The target is an ArsR family transcriptional regulator from Burkholderiales.

Target sequence: MNEVDIVKALSALAQPVRLEMFRALTGAGRAGMTPGTMAQTLRVSPTALSFHLKELANSGLVTQERASRNIIYRSAPEEMNSILTFLSKHCCREIEEGAHADEDQAGMQ

Starting nanobody, numbered sequentially along the chain: QVQLQESGGGLVQAGGSLRLSCAASGTTLSIIIMGWYRQAPGKEREFVAAIGDGGSTDYADSVKGRFTISRDNAKNTVYLQMNSLKPEDTAVYYCAVEAAYRGSYETYRYWGQGTQVTVSS

Predicted complex (target, then binder):
């Protein structure tokens, strides 16, 4: 996963409604959610919801599946794990003493 | 309360171009969607184009390939570049935004006063 993809994903989550939508989709698991269910749960206009879903889908954080007359949206946990892995490897480094720091911290480049 | 000020309308010959602007001002609202609608005399207001805060766009079929919407989030301003204009594009163009109060998920739609675009044959 490259920096452009990471920035795109982070930008998609840097909006309160999109973050809450992602959390709701993650909580729904494999069942996912329809746009109608999300609109009612989050009290977001259908127009705003449509643009938020476009942003999340374009970022790769959310997938969609046509099921008969419905579109089912789900979070993509593997995409989120890739982002977390990138941040872990590139956003943290040991700064101070050579004490036994957490071995899963990564230095920033 | 959001105040919307459109500009850039006018008279242009068929095949010509115009660039519309709409600046949103007012409170500390979060502007989620900015867009354009139009209304020709005797017709209902119709959707033209919209752009979300993350850059995703949507266009009416009648303007795809000719119109380009963009926005400057720092200035809360949306632009509509209209190329290859036709007489049937003649209308009053209205800026519209969907915005949320800080701390709220609910959005409200606000409308501008409109700017006239006239395309002569």
């Amino acid at each position: 996963m490259n920096e452009v993809d990471i920035v795109k994903a982070l930008s998609a989550l840097a909006q309160p409604v999109r973050l809450e939508m992602f959390r709701a989709l993650t909580g729904a698991g494999r069942a996912g959610m329809t746009p109608g269910t999300m609109a009612q749960t989050l009290r977001v206009s259908p127009t705003a919801l449509s643009f938020h879903l476009k942003e999340l889908a374009n970022s790769g954080l959310v997938t969609q599946e046509r099921a008969s007359r419905n579109i089912i949206y789900r979070s993509a946990p593997e995409e989120m794990n890739s982002i977390l892995t990138f941040l872990s490897k590139h956003c943290c480094r040991e700064i101070e003493e050579g004490a036994h720091a957490d071995e899963d911290q990564a230095g920033m480049q | 309360q959001v105040q919307l000020q459109e500009s850039g309308g006018g008279l242009v010959q068929a095949g010509g171009s115009l660039r519309l602007s709409c600046a949103a001002s007012g409170t500390t609202l979060s502007i989620i969607i900015m867009g354009w609608y139009r209304q020709a005399p005797g017709k209902e207001r119709e959707f033209v184009a919209a752009i979300g805060d993350g850059g995703s766009t949507d266009y009416a079929d009648s303007v795809k390939g000719r119109f380009t919407i963009s926005r400057d989030n720092a200035k809360n301003t949306v632009y509509l570049q209209m190329n290859s204009l036709k007489p049937e594009d003649t209308a009053v163009y209205y800026c519209a935004v969907e915005a949320a109060y800080r701390g709220s998920y609910e959005t409200y739609r606000y409308w501008g006063q409109g700017t006239q675009v006239t395309v002569s044959s």

Every structure and effect on binding described here was computed by a predictive model, not measured.

## Design 1: positions 53 and 98

The paired edits p.Asp53Tyr and p.Glu98His were predicted to diminish binding sharply. In the starting nanobody, Asp53 in CDR2 formed a salt bridge with target Arg18, while Glu98 in CDR3 hydrogen-bonded to target Ser45 and lay against Thr47. Both acids gave way to rings, and the model found no reliable placement for the variant. Either edit could have been responsible, and the starting design remained the incumbent.

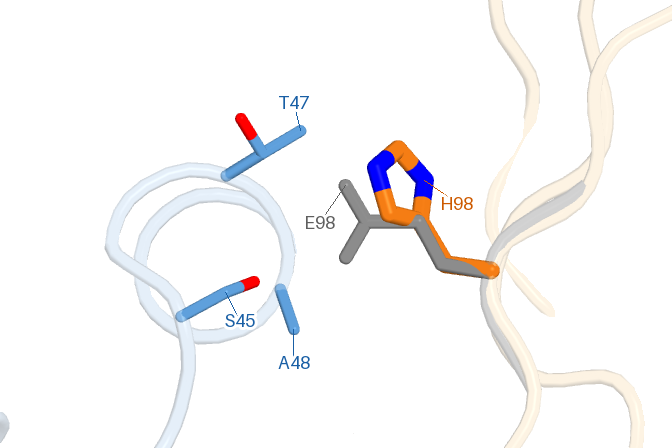
The p.Glu98His edit is overlaid on the earlier pose near target Ser45, Thr47 and Ala48, with the old side chain gray, the new one orange and target residues blue. These views use one predicted model apiece and draw its polar contacts as dashes; some don't hold up in repeat predictions, and the text doesn't count them.

## Design 2: position 52

A large drop in predicted binding followed p.Gly52Glu. Gly52 in CDR2 only grazed target Phe51, and the variant could not be docked with confidence. Glycine has no side chain, so glutamate may have crowded the aromatic ring or strained the loop. The edit was dropped.

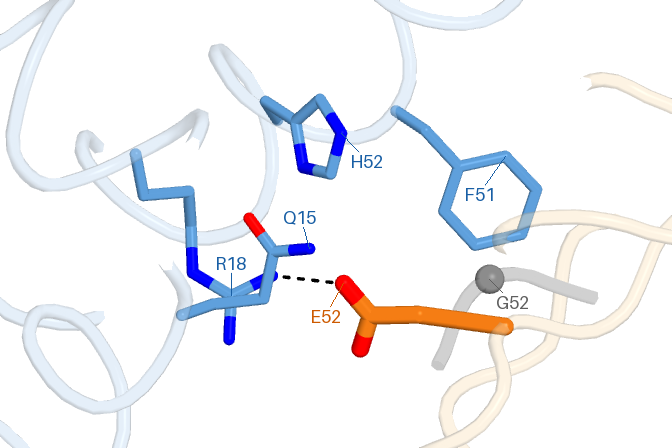
The p.Gly52Glu edit is shown with target Gln15, Arg18, Phe51 and His52.

## Design 3: position 32

The edit p.Ile32Ser was predicted to diminish binding and was set aside. Ile32 in CDR1 made only glancing contact with target Gln15 and His52, yet the serine variant had no dependable pose. Such light contacts hardly explain the loss, though the larger, nonpolar side chain may have supported the loop.

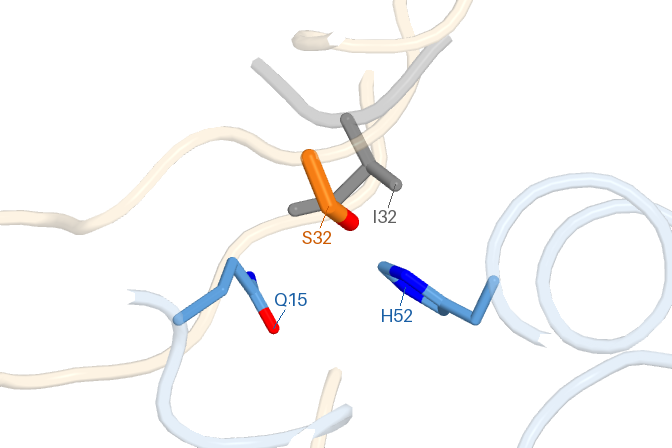
The p.Ile32Ser edit appears beside target Gln15 and His52.

## Design 4: position 53

With p.Asp53Asn alone, predicted binding fell steeply. Asparagine is close to aspartate in size but lacks the charge needed for a salt bridge to target Arg18, and no convincing complex emerged. This suggested that the starting interface depended on that charge. The incumbent kept Asp53.

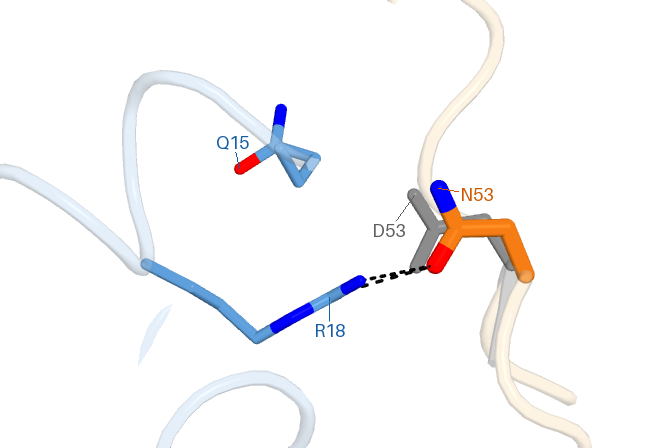
The p.Asp53Asn edit is drawn with target Gln15 and Arg18.

## Design 5: positions 54 and 56

Together, p.Gly54Asn and p.Ser56Phe were predicted to boost binding. Both sit in CDR2. Gly54 had merely brushed target Glu55, whereas Asn54 hydrogen-bonded to it and to Ser11. Ser56 had touched target Lys54 and hydrogen-bonded to Glu55 and Asn58. Phe56 gave up those bonds but packed against all three residues and Phe51, plausibly because a broad ring can cover both an aromatic neighbour and the carbon stems of polar side chains.

Elsewhere, binder Asp58, Glu98 and Arg109 gained packing against target Lys54, Ala48 and Thr47, respectively. Binder Ile33 lost contact with Thr47, Gly55 lost its backbone hydrogen bond to Glu55, and the Asp53 salt bridge to Arg18 disappeared, so that bridge was evidently dispensable in this arrangement. This design became the incumbent, with the credit undivided between its two edits.

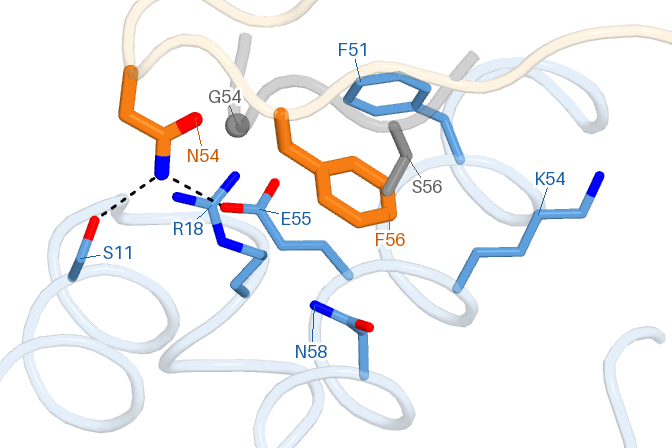
The p.Ser56Phe and p.Gly54Asn edits are shown among target Ser11, Arg18, Phe51, Lys54, Glu55 and Asn58.

## Design 6: position 33

The edit p.Ile33Val was predicted to diminish binding greatly. Ile33 in CDR1 rested on target Ala48 and Phe51, and with valine, one carbon smaller, the model could not settle on a pose. The shorter reach may have mattered in this particular background. The incumbent stood.

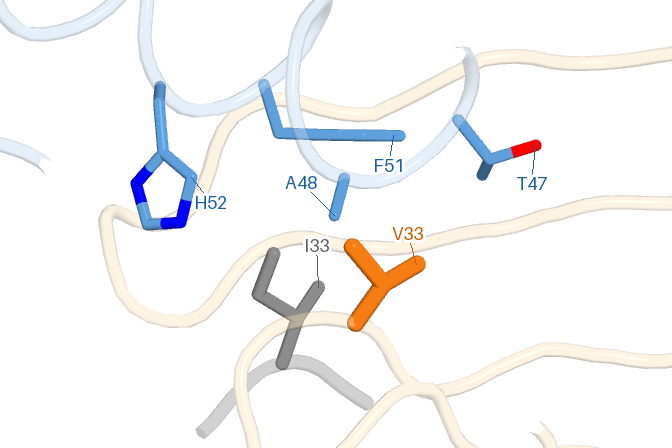
The p.Ile33Val edit is seen with target Thr47, Ala48, Phe51 and His52.

## Design 7: positions 32 and 50

Combining p.Ile32Val with p.Ala50Lys produced a severe loss of predicted binding. Ile32 had still only skimmed target Gln15 and His52, while Ala50 in CDR2 sat against Phe51. The variant's placement was uncertain. A long, charged lysine in a snug nonpolar site was the likelier culprit, but the two effects could not be separated. Neither edit was kept.

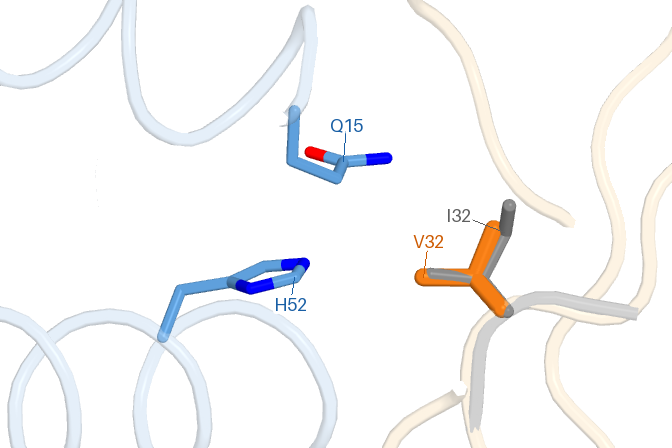
The p.Ile32Val edit is superimposed on the earlier pose near target Gln15 and His52.

## Design 8: position 56

The reversion p.Phe56Ser was predicted to diminish binding markedly. It removed the ring that spanned target Phe51, Lys54, Glu55 and Asn58, leaving no trustworthy pose. Since binder Asn54 was still present, that residue could not sustain the earlier gain without the phenylalanine. Phe56 stayed.

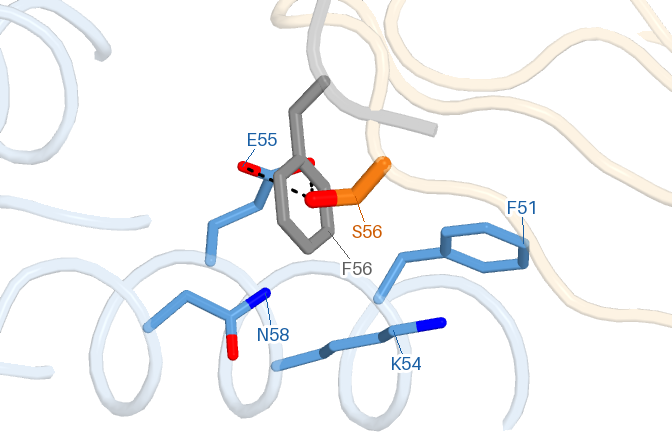
The p.Phe56Ser edit faces target Phe51, Lys54, Glu55 and Asn58.

## Design 9: position 33

Predicted binding dropped heavily with p.Ile33Phe. Isoleucine had fitted against target Ala48 and Phe51, but the aromatic variant could not be positioned reliably. A wide, rigid ring was probably too bulky for the space, and the incumbent was unchanged.

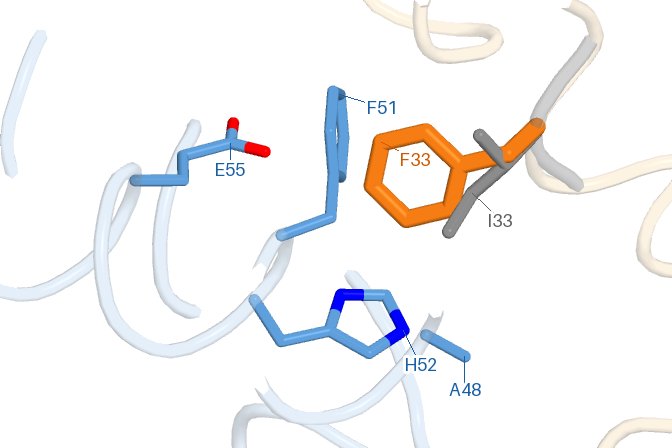
The p.Ile33Phe edit is laid over the earlier pose beside target Ala48, Phe51, His52 and Glu55.

## Design 10: position 56

For p.Phe56Ala, the model predicted greatly diminished binding. A methyl group could hardly cover target Phe51, Lys54, Glu55 and Asn58 as the ring had, and no firm pose resulted. Since small polar and small nonpolar replacements both fared badly, the ring's surface area seemed to be what counted. The incumbent retained it.

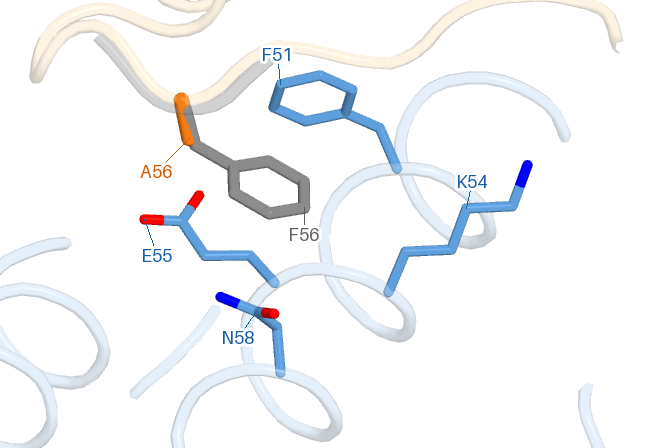
The p.Phe56Ala edit is overlaid on the earlier pose with target Phe51, Lys54, Glu55 and Asn58.

## Design 11: position 50

The edit p.Ala50Met was predicted to diminish binding. Methionine preserved alanine's contact with target Phe51 and also reached Thr47, so the added contact did not account for the result. The longer side chain may have crowded its neighbours, which would also fit the earlier design carrying lysine here. Ala50 was retained.

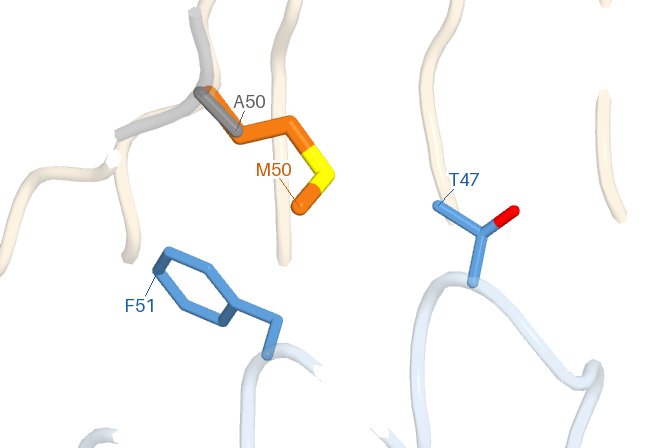
The p.Ala50Met edit is shown next to target Thr47 and Phe51.

## Design 12: position 109

A boost in predicted binding came with p.Arg109Gln in CDR3. Arginine had both packed against target Thr47 and hydrogen-bonded to it. Glutamine kept only the hydrogen bond, while binder Ile32 settled against target Gln15. A shorter, neutral side chain may have let the nanobody seat more comfortably, although the contacts left the cause unclear. This design became the incumbent.

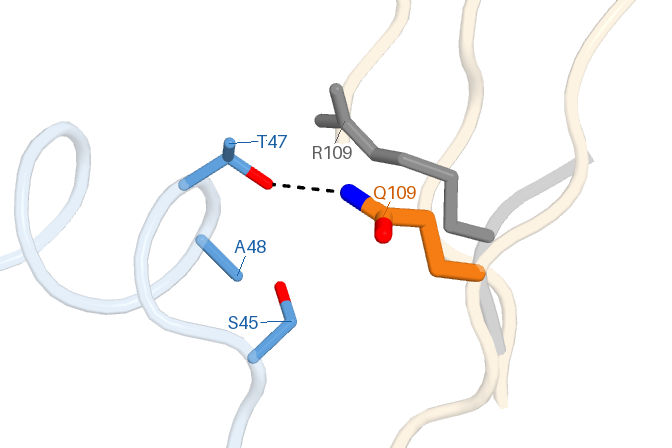
The p.Arg109Gln edit is drawn alongside target Ser45, Thr47 and Ala48.

## Design 13: position 52

Introducing p.Gly52Trp was predicted to diminish binding drastically. The largest side chain replaced a glycine that just reached target Phe51, and the modelled complex was unreliable. As with glutamate, a lack of room or a need for glycine's flexible backbone could explain the loss. The edit was discarded.

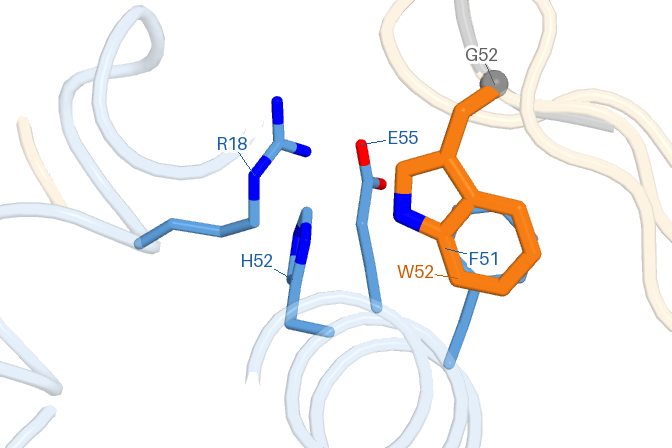
The p.Gly52Trp edit is placed on the earlier pose among target Arg18, Phe51, His52 and Glu55.

## Design 14: position 106

The edit p.Glu106Phe left predicted binding essentially unchanged. Glu106 in CDR3 had formed a salt bridge with Arg43 in a target loop, and phenylalanine packed against the same arginine instead. The two interactions may have been of similar value, or neither contributed much. The incumbent kept its glutamate.

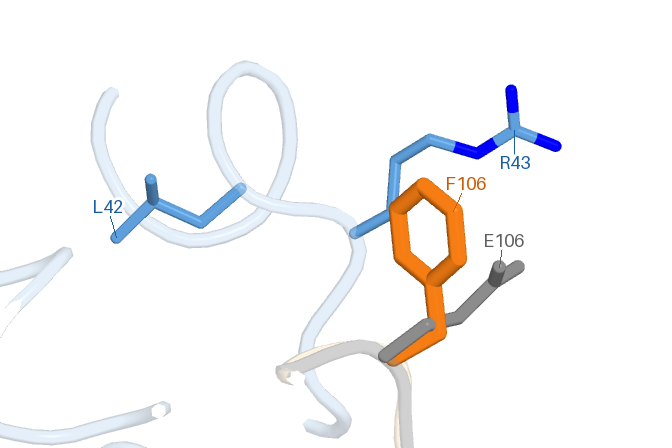
The p.Glu106Phe edit appears with target Leu42 and Arg43.

## Design 15: position 33

Made on the incumbent carrying Gln109, p.Ile33Val was predicted to boost binding. Ile33 had by then touched target Ala48, Phe51 and His52, whereas valine touched only Phe51. Binder Glu98 exchanged its hydrogen bond to target Ser45 for packing and a hydrogen bond with His52. Binder Asp53 gained a hydrogen bond to Gln15, and Tyr105 lost its packing on Val17.

The smaller residue may have made room for Glu98 to engage His52. The same edit had caused a large predicted loss in design 6, which differed only in having Arg109, so the benefit apparently depended on position 109. Val33 was carried into the new incumbent.

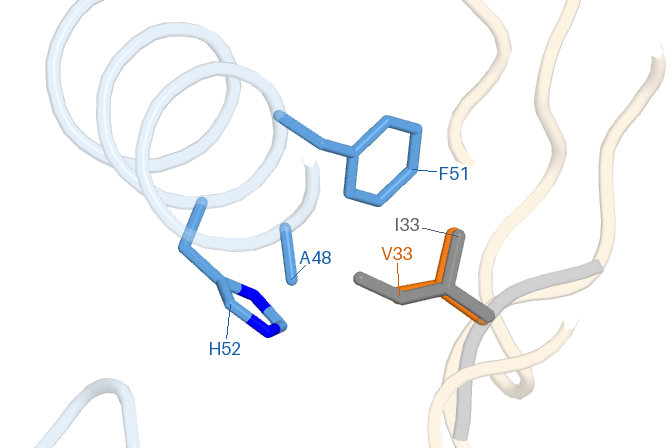
The p.Ile33Val edit is shown against target Ala48, Phe51 and His52.

## Design 16: position 98

With p.Glu98Thr, binding was predicted to diminish sharply. Glu98 had packed against target Ala48 and His52 and hydrogen-bonded to the histidine, while the threonine variant had no credible pose. Short and uncharged, threonine probably could not replace that interaction. The incumbent held.

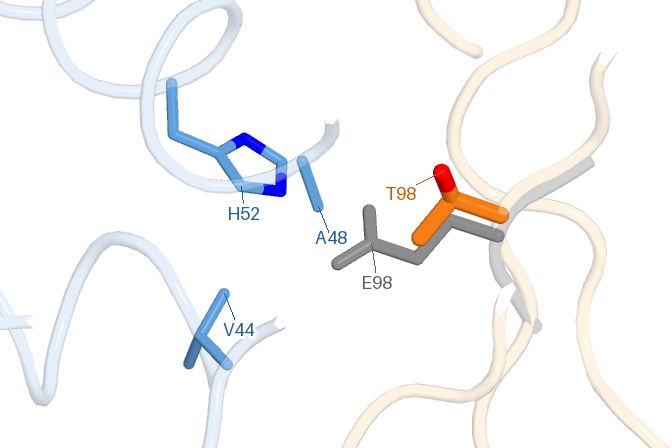
The p.Glu98Thr edit is drawn with target Val44, Ala48 and His52.

## The final design and the target's preferences

Design 15 was the best overall, carrying p.Ile33Val, p.Gly54Asn, p.Ser56Phe and p.Arg109Gln. Its interface was modelled with confidence, and its predicted binding far exceeded that of the starting nanobody.

Final sequence: QVQLQESGGGLVQAGGSLRLSCAASGTTLSIIVMGWYRQAPGKEREFVAAIGDNGFTDYADSVKGRFTISRDNAKNTVYLQMNSLKPEDTAVYYCAVEAAYRGSYETYQYWGQGTQVTVSS

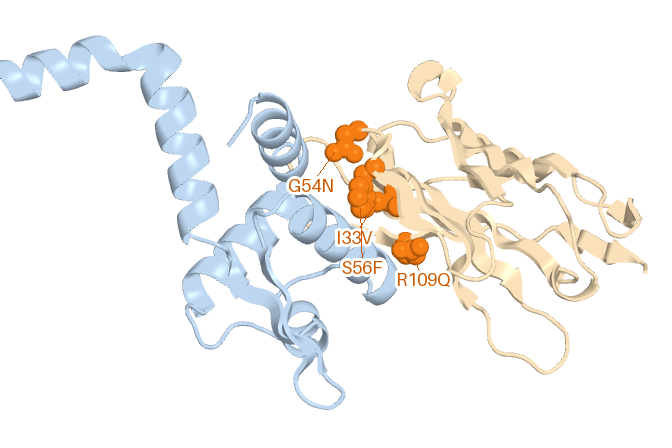
The whole final complex shows the target in pale blue, the binder in pale orange and the side chains that differ from the start as orange spheres.

The predictions favored a close fit around target Phe51, with a large ring at binder position 56, a small alanine at 50 and glycine at 52. Position 33 suited a branched aliphatic residue: valine alongside Gln109, but isoleucine alongside Arg109. Isoleucine was also preferred over serine at 32, facing target Gln15.

Around that core, the model favored a long, acidic glutamate at 98 for target His52 and a neutral glutamine at 109, which ended up hydrogen-bonded to target Ser45 and Thr47. Asp53 finished bonded to target Gln15 and Asn54 to Ser11 and Glu55, although the asparagine's own contribution was never isolated. Binder Asp58 formed a salt bridge with target Lys54 but was never varied, while position 106 accepted either an acid or a ring against Arg43.

The edits the predictions disfavored were adding bulk at 50 or 52, placing a ring at 33, shrinking 56, shortening 98 and, at least in the starting interface, neutralizing 53.